Biochemist: The target is a eukaryotic peptidylprolyl isomerase: MGVTRTVVREGAGRTPNAGEVVKAHYTGRLKDSGHEFDSSRDRGKPLTFVIGIGSVIKGWDEGISEMKLGEASTLHVTSDYGYGREGAGPIPPNADLEFDVELVAIGNDAIPGNSSVSTCEAFGIQLCAVQ

The starting antibody Fv, numbered sequentially along each chain, is: VH: QVQLVQSGAEVKKPGSSVKVSCKASGYSFTANNLHWVRQAPGQGLEWIGYIDPFDGKAEYNQKFKDKATITADESTNTAYMELSSLRSEDTAVYYCARNEGGYLYWGQGTLVTVSS VL: DIQMTQSPSTLSASVGDRVTITCSASSSAPIIHWYQQKPGKAPKLLIYTTDELESGVPARFSGSGSGTEFTLTISSLQPDDFATYYCHQGFKTPFTFGQGTKVEVK

Predicted starting complex, target first:
């Protein structure tokens, strides 16, 4: 089970290979309550990390590895692919998670058709307006 | 609070082995790969290898593949590194470290001294 | 393997000096990280992904660079900054560190 992906806006580029540096915008929520626990949008820039080497939770390593450059998707992550029985900070034990993710760069490849598109447009302007 | 707490200093004879532990708390042990890095006295940092605690698979720097064995016990949130056939040049501080995003958060280190 | 070479190996400086440390990668690195280490202590993350300050790191620290050349800068050296600094690449195994730069009192 682990992670499943619901594509919100298709990308047009390639997917990342393990060991590549990626940049992604995300918003994380607890599945049961809908409570937002973290967002790169609150910090005003995408998160930069190395994919496929266990530097992020399993749901991200596997889910984002299937995303095309410029794709916006919701990742549905079971607790064992997230923060497990321990939880982490605001994330309680055994929490299933949802992440709205936009993959904005893979290595030196920036969004060729998505360079100006924000996460808000991919997941709906109403979400940005409500906040 | 994320912490990596390592076992205490060891003094060993040449030819013996040592097993260093690294207990994780404050985060999900299986969420990130756990690394081992050594630092010989007065020297720099040298990557030994990592383990993915989710499936127990380890990857090694070729230099250490016949020296170090990295394991993990998910039930106790503890990683281990065993060093075999100890020699005086294995004297070093050994660090465990959590990989996040490609960069490291370090345990306190374990001094292993190999002396006859 | 990607070799990381720091310059200088040792740097003598006074409080208030601007300190610059260079890290050169033997092949192009998309990002690198910087750690500070004091005697008897574990390395401590200072800068991740080339130019991002870790939480609690003073604003006098900054990082920059791309390709094969990266720098760590301390804009006005403070007494707490005398330490050894390491650059690190964590994207391609074997992961490698620079040999270190010791910043010591003049």
């Amino acid at each position: 089970m682990g992670v499943t992906r619901t594509v919100v806006r298709e990308g047009a580029g390639r997917t990342p290979n393990a060991g590549e540096v990626v940049k992604a915008h995300y918003t994380g929520r607890l599945k049961d309550s809908g409570h937002e626990f973290d967002s790169s949008r609150d910090r005003g820039k995408p998160l930069t990390f190395v994919i496929g080497i266990g530097s992020v939770i399993k749901g991200w390593d596997e889910g984002i590895s299937e995303m095309k450059l410029g794709e916006a998707s919701t990742l549905h992550v079971t607790s064992d692919y997230g923060y497990g029985r321990e939880g982490a900070g605001p994330i309680p034990p055994n929490a299933d998670l949802e992440f709205d993710v936009e993959l904005v760069a893979i290595g030196n490849d920036a969004i060729p058709g998505n360079s100006s598109v924000s996460t808000c447009e991919a997941f709906g302007i109403q979400l940005c307006a409500v906040q | 609070q994320v912490q990596l707490v390592q076992s205490g200093a060891e003094v060993k004879k040449p030819g013996s082995s040592v097993k260093v532990s690294c207990k994780a708390s404050g985060y999900s042990f299986t969420a990130n790969n756990l690394h081992w890095v050594r630092q010989a006295p007065g020297q720099g940092l040298e990557w030994i290898g990592y383990i993915d605690p989710f499936d127990g698979k380890a990857e090694y720097n070729q230099k250490f593949k016949d020296k170090a064995t990295i394991t993990a016990d998910e039930s106790t949130n503890t990683a281990y590194m065993e060093l075999s056939s100890l020699r005086s040049e294995d004297t070093a501080v050994y660090y465990c470290a959590r990989n996040e995003g490609g960069y490291l958060y370090w345990g306190q280190g374990t001094l292993v001294t190999v002396s006859s | 393997d990607i070799q990381m070479t720091q310059s200088p190996s040792t740097l003598s400086a006074s409080v208030g000096d601007r300190v610059t440390i260079t890290c050169s990668a033997s092949s192009s690195a998309p990002i690198i990280h910087w750690y500070q280490q004091k005697p008897g202590k574990a390395p401590k993350l200072l800068i991740y992904t080339t130019d991002e300050l870790e939480s609690g790191v003073p604003a006098r620290f900054s990082g920059s660079g791309s390709g094969t050349e990266f720098t760590l800068t301390i804009s006005s050296l403070q007494p707490d900054d005398f330490a050894t600094y390491y650059c690190h690449q964590g994207f391609k195994t074997p992961f490698t560190f620079g040999q270190g730069t010791k910043v010591e009192v003049k």

Structural biologist: All the structures and binding changes here are predictions, not measurements.

Biochemist: Evaluate heavy p.Gly101Phe/light p.Ile31Phe. The glycine makes backbone hydrogen bonds with target Val50 and Ser55, and the isoleucine rests on target Val21 and Thr48.

Structural biologist: Predicted affinity falls sharply, and no reliable pose emerges. Adding both rings may crowd the interface, though either could be responsible. The starting design remains the current lead.

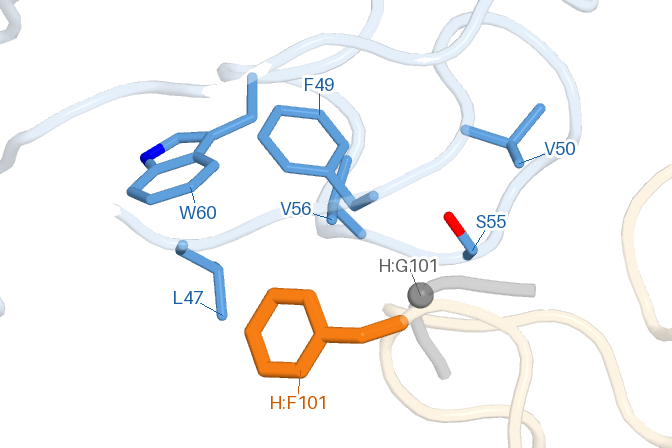
Heavy p.Gly101Phe near target Phe49, Val50 and Ser55, with the old side chain gray, the new one orange and target residues blue. The close-ups each come from a single predicted structure, whose polar contacts are dashed; the text goes by what most predictions agree on, which may be fewer bonds.

Biochemist: Should I order heavy p.Phe54Tyr/light p.Glu52Ile? The phenylalanine lies against target Lys58 and Tyr81, and the glutamate forms a salt bridge with target Lys45.

Structural biologist: No, it is predicted to bind far worse. Neither new residue holds a contact, the pose shifts, and heavy Asn32 and Asn33 lose hydrogen bonds. Isoleucine cannot pair with lysine's charge, which may contribute, as may the added hydroxyl.

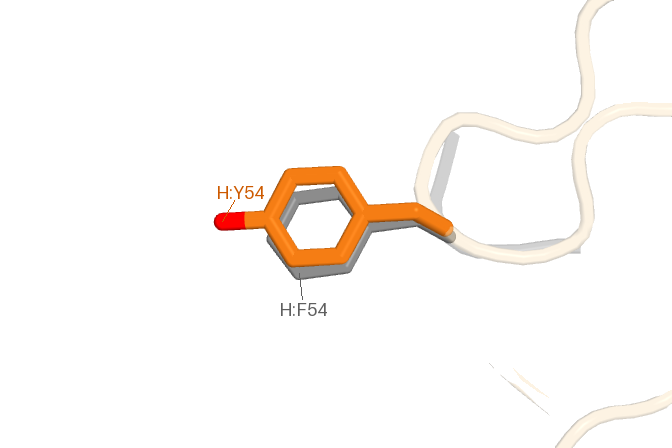
Heavy p.Phe54Tyr, with the old binder laid onto the new pose and no target residue close enough to draw.

Biochemist: Could heavy p.Asn99Ile/p.Gly102Glu, in CDR-H3, boost binding? The asparagine sits against target Ser55, while the glycine grazes target Val50 and Ser55.

Structural biologist: No, predicted binding drops steeply, with no dependable pose. A charged side chain may fit poorly where glycine was, but the pair cannot be separated.

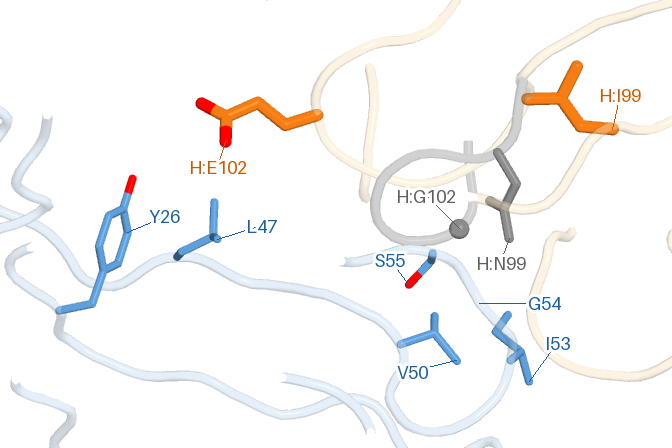
Heavy p.Asn99Ile/p.Gly102Glu laid onto the earlier pose, near target Val50, Ile53, Gly54 and Ser55.

Biochemist: Can heavy p.Asn33Gly/light p.Ile31Leu out-bind the current lead? The asparagine hydrogen-bonds to the backbone of target Ile53 and Gly54 and lies against the latter; the isoleucine touches target Val21 and Thr48.

Structural biologist: No, it falls short in the prediction. Glycine keeps only the backbone bond to target Gly54, and leucine only target Val21. Either loss could loosen the fit.

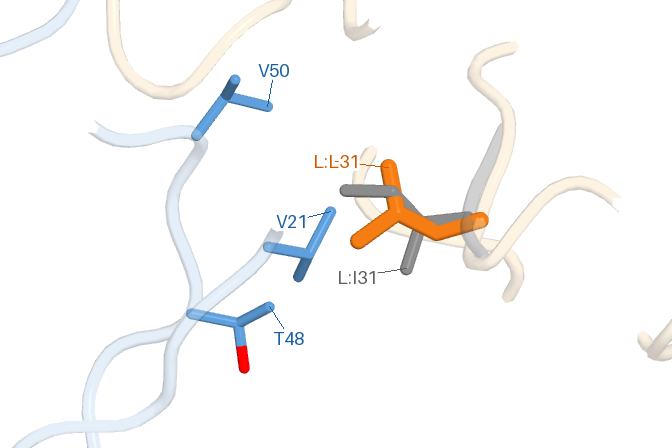
Light p.Ile31Leu beside target Val21, Thr48 and Val50.

Biochemist: What is heavy p.Pro53Ala/light p.Thr93Tyr likely to do? Neither old residue has a lasting target contact.

Structural biologist: It is predicted to enhance binding and becomes the current lead. The tyrosine, in CDR-L3, packs against target Ile53 and hydrogen-bonds to its backbone, plausibly using both ring and hydroxyl. The alanine makes no contact, but neighboring heavy Phe54 now reaches target Asp80, so both replacements may contribute.

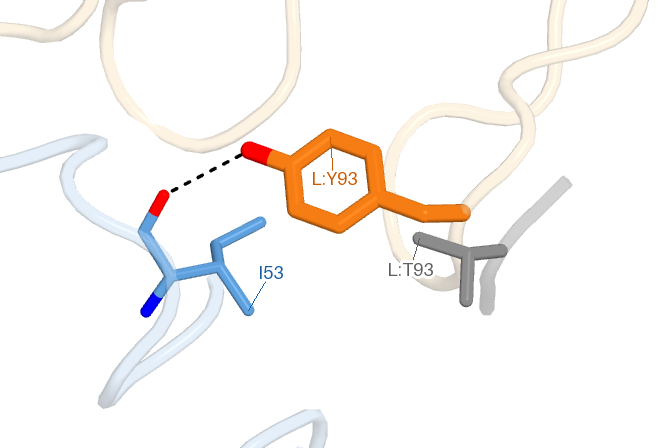
Light p.Thr93Tyr beside target Ile53.

Biochemist: Evaluate heavy p.Gly101Phe/light p.Ile32Leu. The glycine has its backbone bonds to target Val50 and Ser55; the isoleucine has no regular contact.

Structural biologist: Predicted affinity increases, making this the current lead. Phenylalanine keeps the bond to target Ser55 and settles against target Leu47, Phe49 and Val56, while leucine makes no contact. Covering that hydrophobic patch probably helps, though it is not tested alone. The ring's earlier failure may reflect its partner, light Phe31, or the different background.

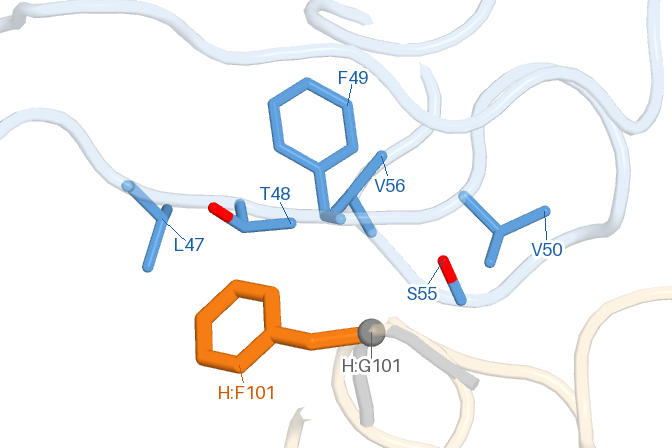
Heavy p.Gly101Phe among target Leu47, Phe49, Ser55 and Val56.

Biochemist: Is heavy p.Tyr27Phe/light p.Gly90Pro worth ordering? The tyrosine skims target Glu86 to Ala88, and the glycine skims target Val50 and Ile53.

Structural biologist: No, modelled binding is worse. Both contacts stay marginal, but heavy Asn32 and Asn33 lose hydrogen bonds to target Ser55 and Ile53 as others form. Proline's rigidity or the missing hydroxyl may disturb the loops.

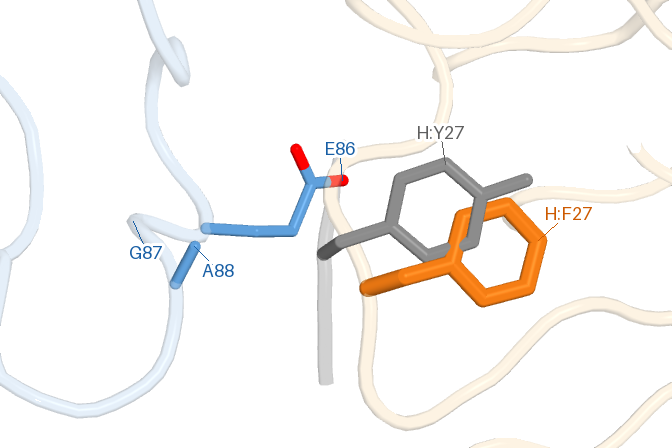
Heavy p.Tyr27Phe near target Glu86, Gly87 and Ala88.

Biochemist: Could heavy p.Phe29Leu boost binding? This CDR-H1 phenylalanine has no consistent contact with the target.

Structural biologist: Yes, it is predicted to, and the current lead now includes it. Leucine makes no contact either, while heavy Asn32 trades its hydrogen bond to target Ser55 for packing. The contacts do not explain the gain; perhaps the smaller side chain lets the loop settle differently.

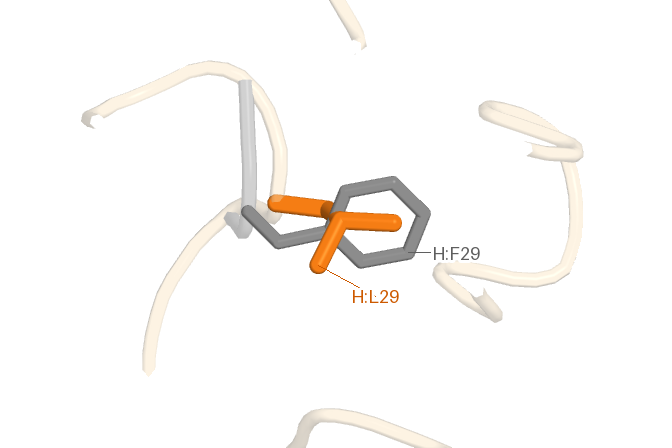
Heavy p.Phe29Leu, with no target residue close enough to draw.

Biochemist: Can heavy p.Glu100Asp out-bind the current lead? The glutamate only brushes target Ser55.

Structural biologist: No, the prediction is a tie, so the current lead stands. Aspartate brushes the same serine and keeps the charge, suggesting that reach matters little here.

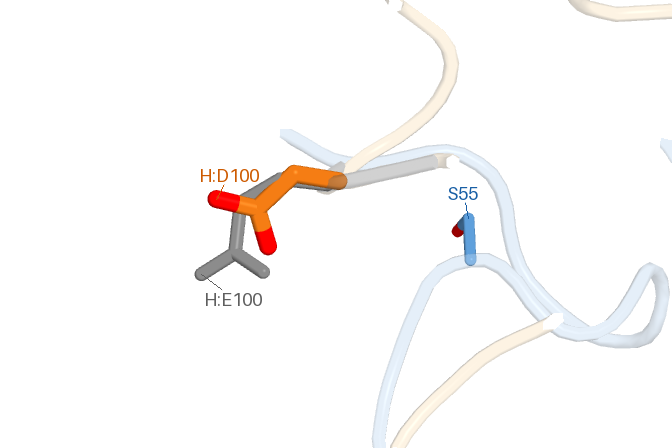
Heavy p.Glu100Asp near target Ser55.

Biochemist: What is heavy p.Gly26Met/p.Asn33His likely to do? The glycine lightly touches target Glu86 to Gly89, and the asparagine holds the backbone of target Ile53 and Gly54.

Structural biologist: Likely nothing, by the prediction, so neither is kept. Methionine stays peripheral. Histidine preserves both hydrogen bonds and adds packing on target Ile53, so it seems able to fill asparagine's polar role.

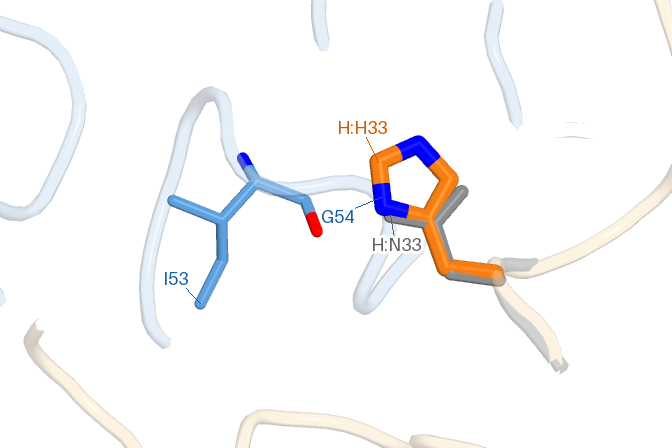
Heavy p.Asn33His beside target Ile53 and Gly54.

Biochemist: Evaluate heavy p.Ser28Lys/light p.Phe91Lys. The serine hydrogen-bonds to the backbone of target Tyr83, Arg85 and Glu86, and the phenylalanine rests on target Val50.

Structural biologist: Computed affinity decreases greatly, and no pose is trustworthy. Lysine is probably too long to replace the serine and too polar to cover the valine; either mismatch could suffice.

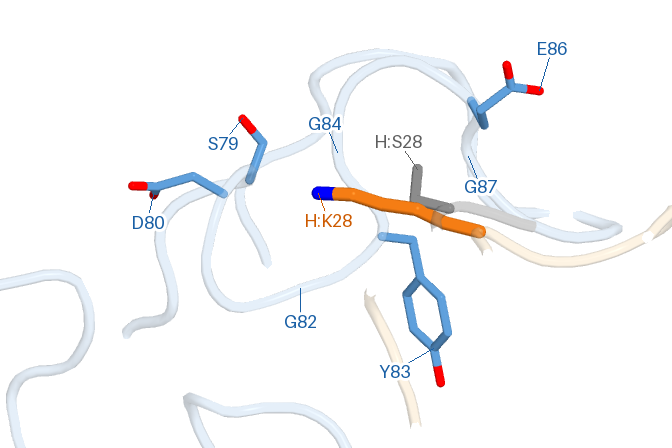
Heavy p.Ser28Lys near target Tyr83, Gly84 and Glu86.

Biochemist: Would you order heavy p.Asn33Ile/light p.Gly90Arg? The asparagine bonds to target Ile53 and Gly54, while the glycine just reaches target Val50 and Ile53.

Structural biologist: No, expected binding is much worse, without a credible pose. Isoleucine's side chain cannot hydrogen-bond, and arginine brings bulk and charge toward hydrophobic residues. Both are plausible causes.

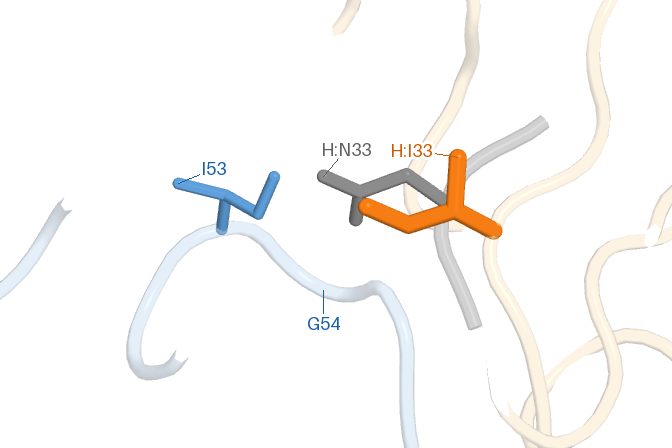
Heavy p.Asn33Ile beside target Ile53 and Gly54.

Biochemist: Could heavy p.Gly26Met alone boost binding? The glycine sits at the fringe of target Glu86 to Gly89.

Structural biologist: No, predicted binding stays level, and the glycine remains. Methionine only grazes that loop, apparently finding nothing to grip. This also suggests heavy His33 is roughly neutral in the earlier pair.

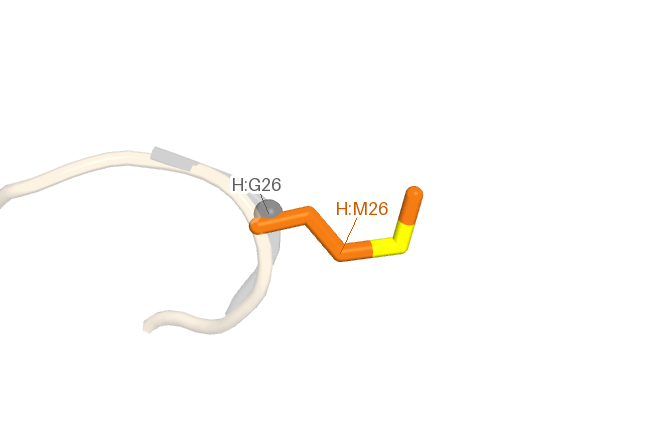
Heavy p.Gly26Met, with no target residue close enough to draw.

Biochemist: Can heavy p.Asn99Leu/p.Phe101Leu out-bind the current lead? The asparagine touches target Ser55, and the phenylalanine covers target Leu47, Phe49 and Val56.

Structural biologist: No, they tie in the prediction, and the current lead holds. Heavy Leu99 keeps target Ser55 and adds Ile53. Heavy Leu101 loses target Val56 but gains a backbone bond to Val50. Both sites appear to accept a medium hydrophobic side chain.

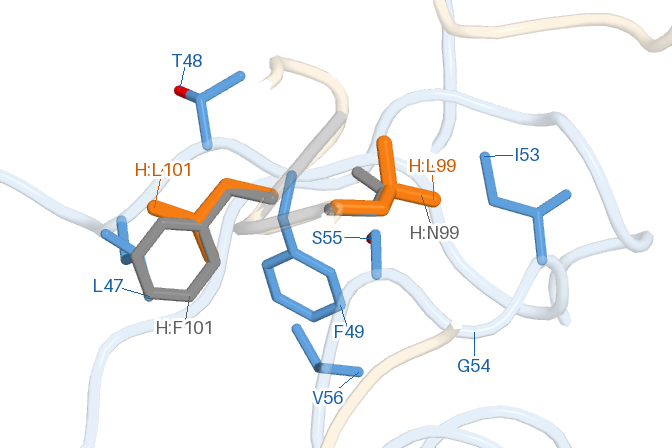
Heavy p.Asn99Leu/p.Phe101Leu near target Leu47, Phe49, Ile53 and Ser55.

Biochemist: What is heavy p.Asn99Gly/light p.Tyr93Arg likely to do? The asparagine lies on target Ser55; the tyrosine packs against and hydrogen-bonds to target Ile53.

Structural biologist: It is predicted to diminish binding severely. Glycine scarcely reaches target Gly54 and Ser55, and arginine finds no stable contact. Losing support on both sides of this target loop probably explains the drop.

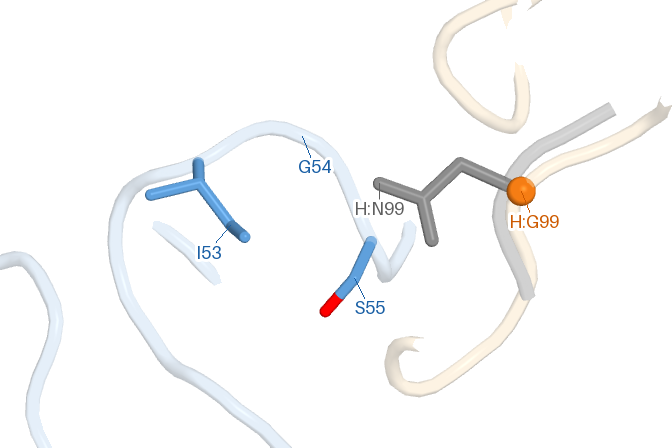
Heavy p.Asn99Gly near target Ile53, Gly54 and Ser55.

Biochemist: Evaluate heavy p.Ser28Asp/p.Asp52Pro. The serine bonds to the backbone of target Tyr83, Arg85 and Glu86, and the aspartate forms a salt bridge with target Lys58.

Structural biologist: Predicted affinity decreases drastically, leaving no convincing pose. Proline cannot make that salt bridge and may distort CDR-H2, while the new aspartate could be repelled by target Glu86. Their shares are unknown.

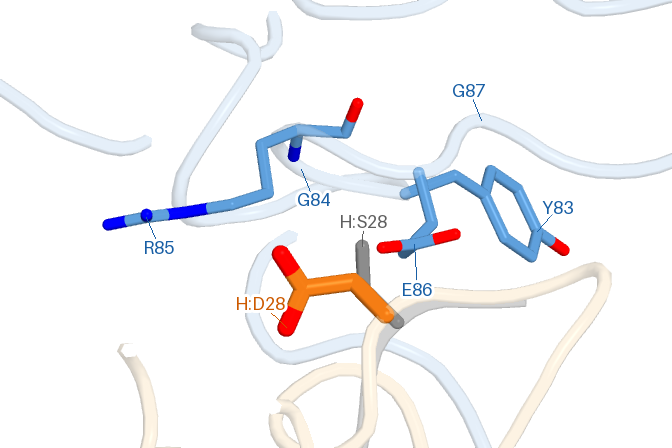
Heavy p.Ser28Asp laid onto the earlier pose, near target Tyr83, Arg85 and Glu86.

Biochemist: Should I order heavy p.Phe101Leu by itself? The ring covers target Leu47, Phe49 and Val56, with a backbone bond to target Ser55.

Structural biologist: Predicted binding is about the same, so phenylalanine stays. Leucine again gives up target Val56, keeps the rest and bonds to the backbone of target Val50. An aromatic ring seems unnecessary, and heavy Leu99 now looks neutral too.

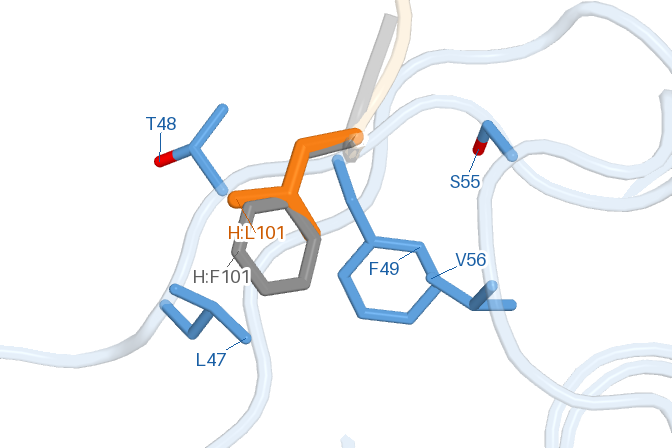
Heavy p.Phe101Leu among target Leu47, Phe49, Ser55 and Val56.

Biochemist: Which design is best overall?

Structural biologist: The one carrying heavy p.Phe29Leu/p.Pro53Ala/p.Gly101Phe and light p.Ile32Leu/p.Thr93Tyr. It has a confidently modelled interface and is predicted to bind far better than the start: VH: QVQLVQSGAEVKKPGSSVKVSCKASGYSLTANNLHWVRQAPGQGLEWIGYIDAFDGKAEYNQKFKDKATITADESTNTAYMELSSLRSEDTAVYYCARNEFGYLYWGQGTLVTVSS VL: DIQMTQSPSTLSASVGDRVTITCSASSSAPILHWYQQKPGKAPKLLIYTTDELESGVPARFSGSGSGTEFTLTISSLQPDDFATYYCHQGFKYPFTFGQGTKVEVK

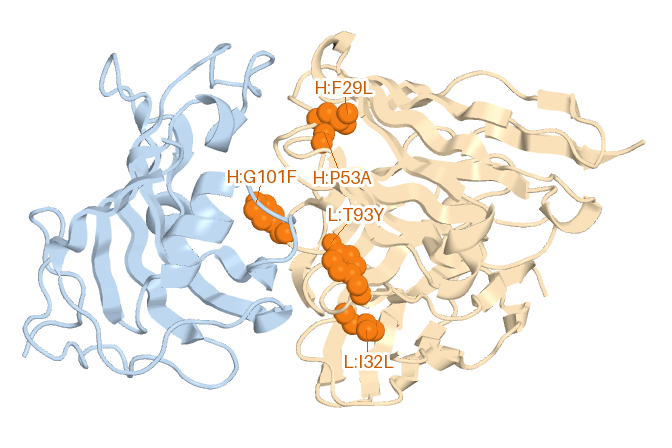
The final complex, target pale blue and binder pale orange, with side chains that differ from the start as orange spheres.

Biochemist: What does this target want from a binder?

Structural biologist: The predictions favor a hydrophobic side chain at heavy 101, phenylalanine or leucine, against target Leu47 and Phe49. Around the target's Ile53 to Ser55 loop, they favor tyrosine at light 93, a hydrogen-bonding asparagine or histidine at heavy 33, and asparagine or leucine at heavy 99. Leucine at heavy 29 helps too, apparently indirectly.

They also favor keeping the small, polar heavy Ser28 against the target backbone, and the acidic heavy Asp52 and light Glu52 opposite target Lys58 and Lys45. Heavy Phe54, light Ile31 and light Phe91 supply packing on target Tyr81, Val21 and Val50, respectively.

Avoid charges at heavy 28 and 102 or light 90, 91 and 93, proline at light 90, and shrinking heavy 33 or 99 to glycine. These cautions all come from paired replacements, so each is less certain for any one position.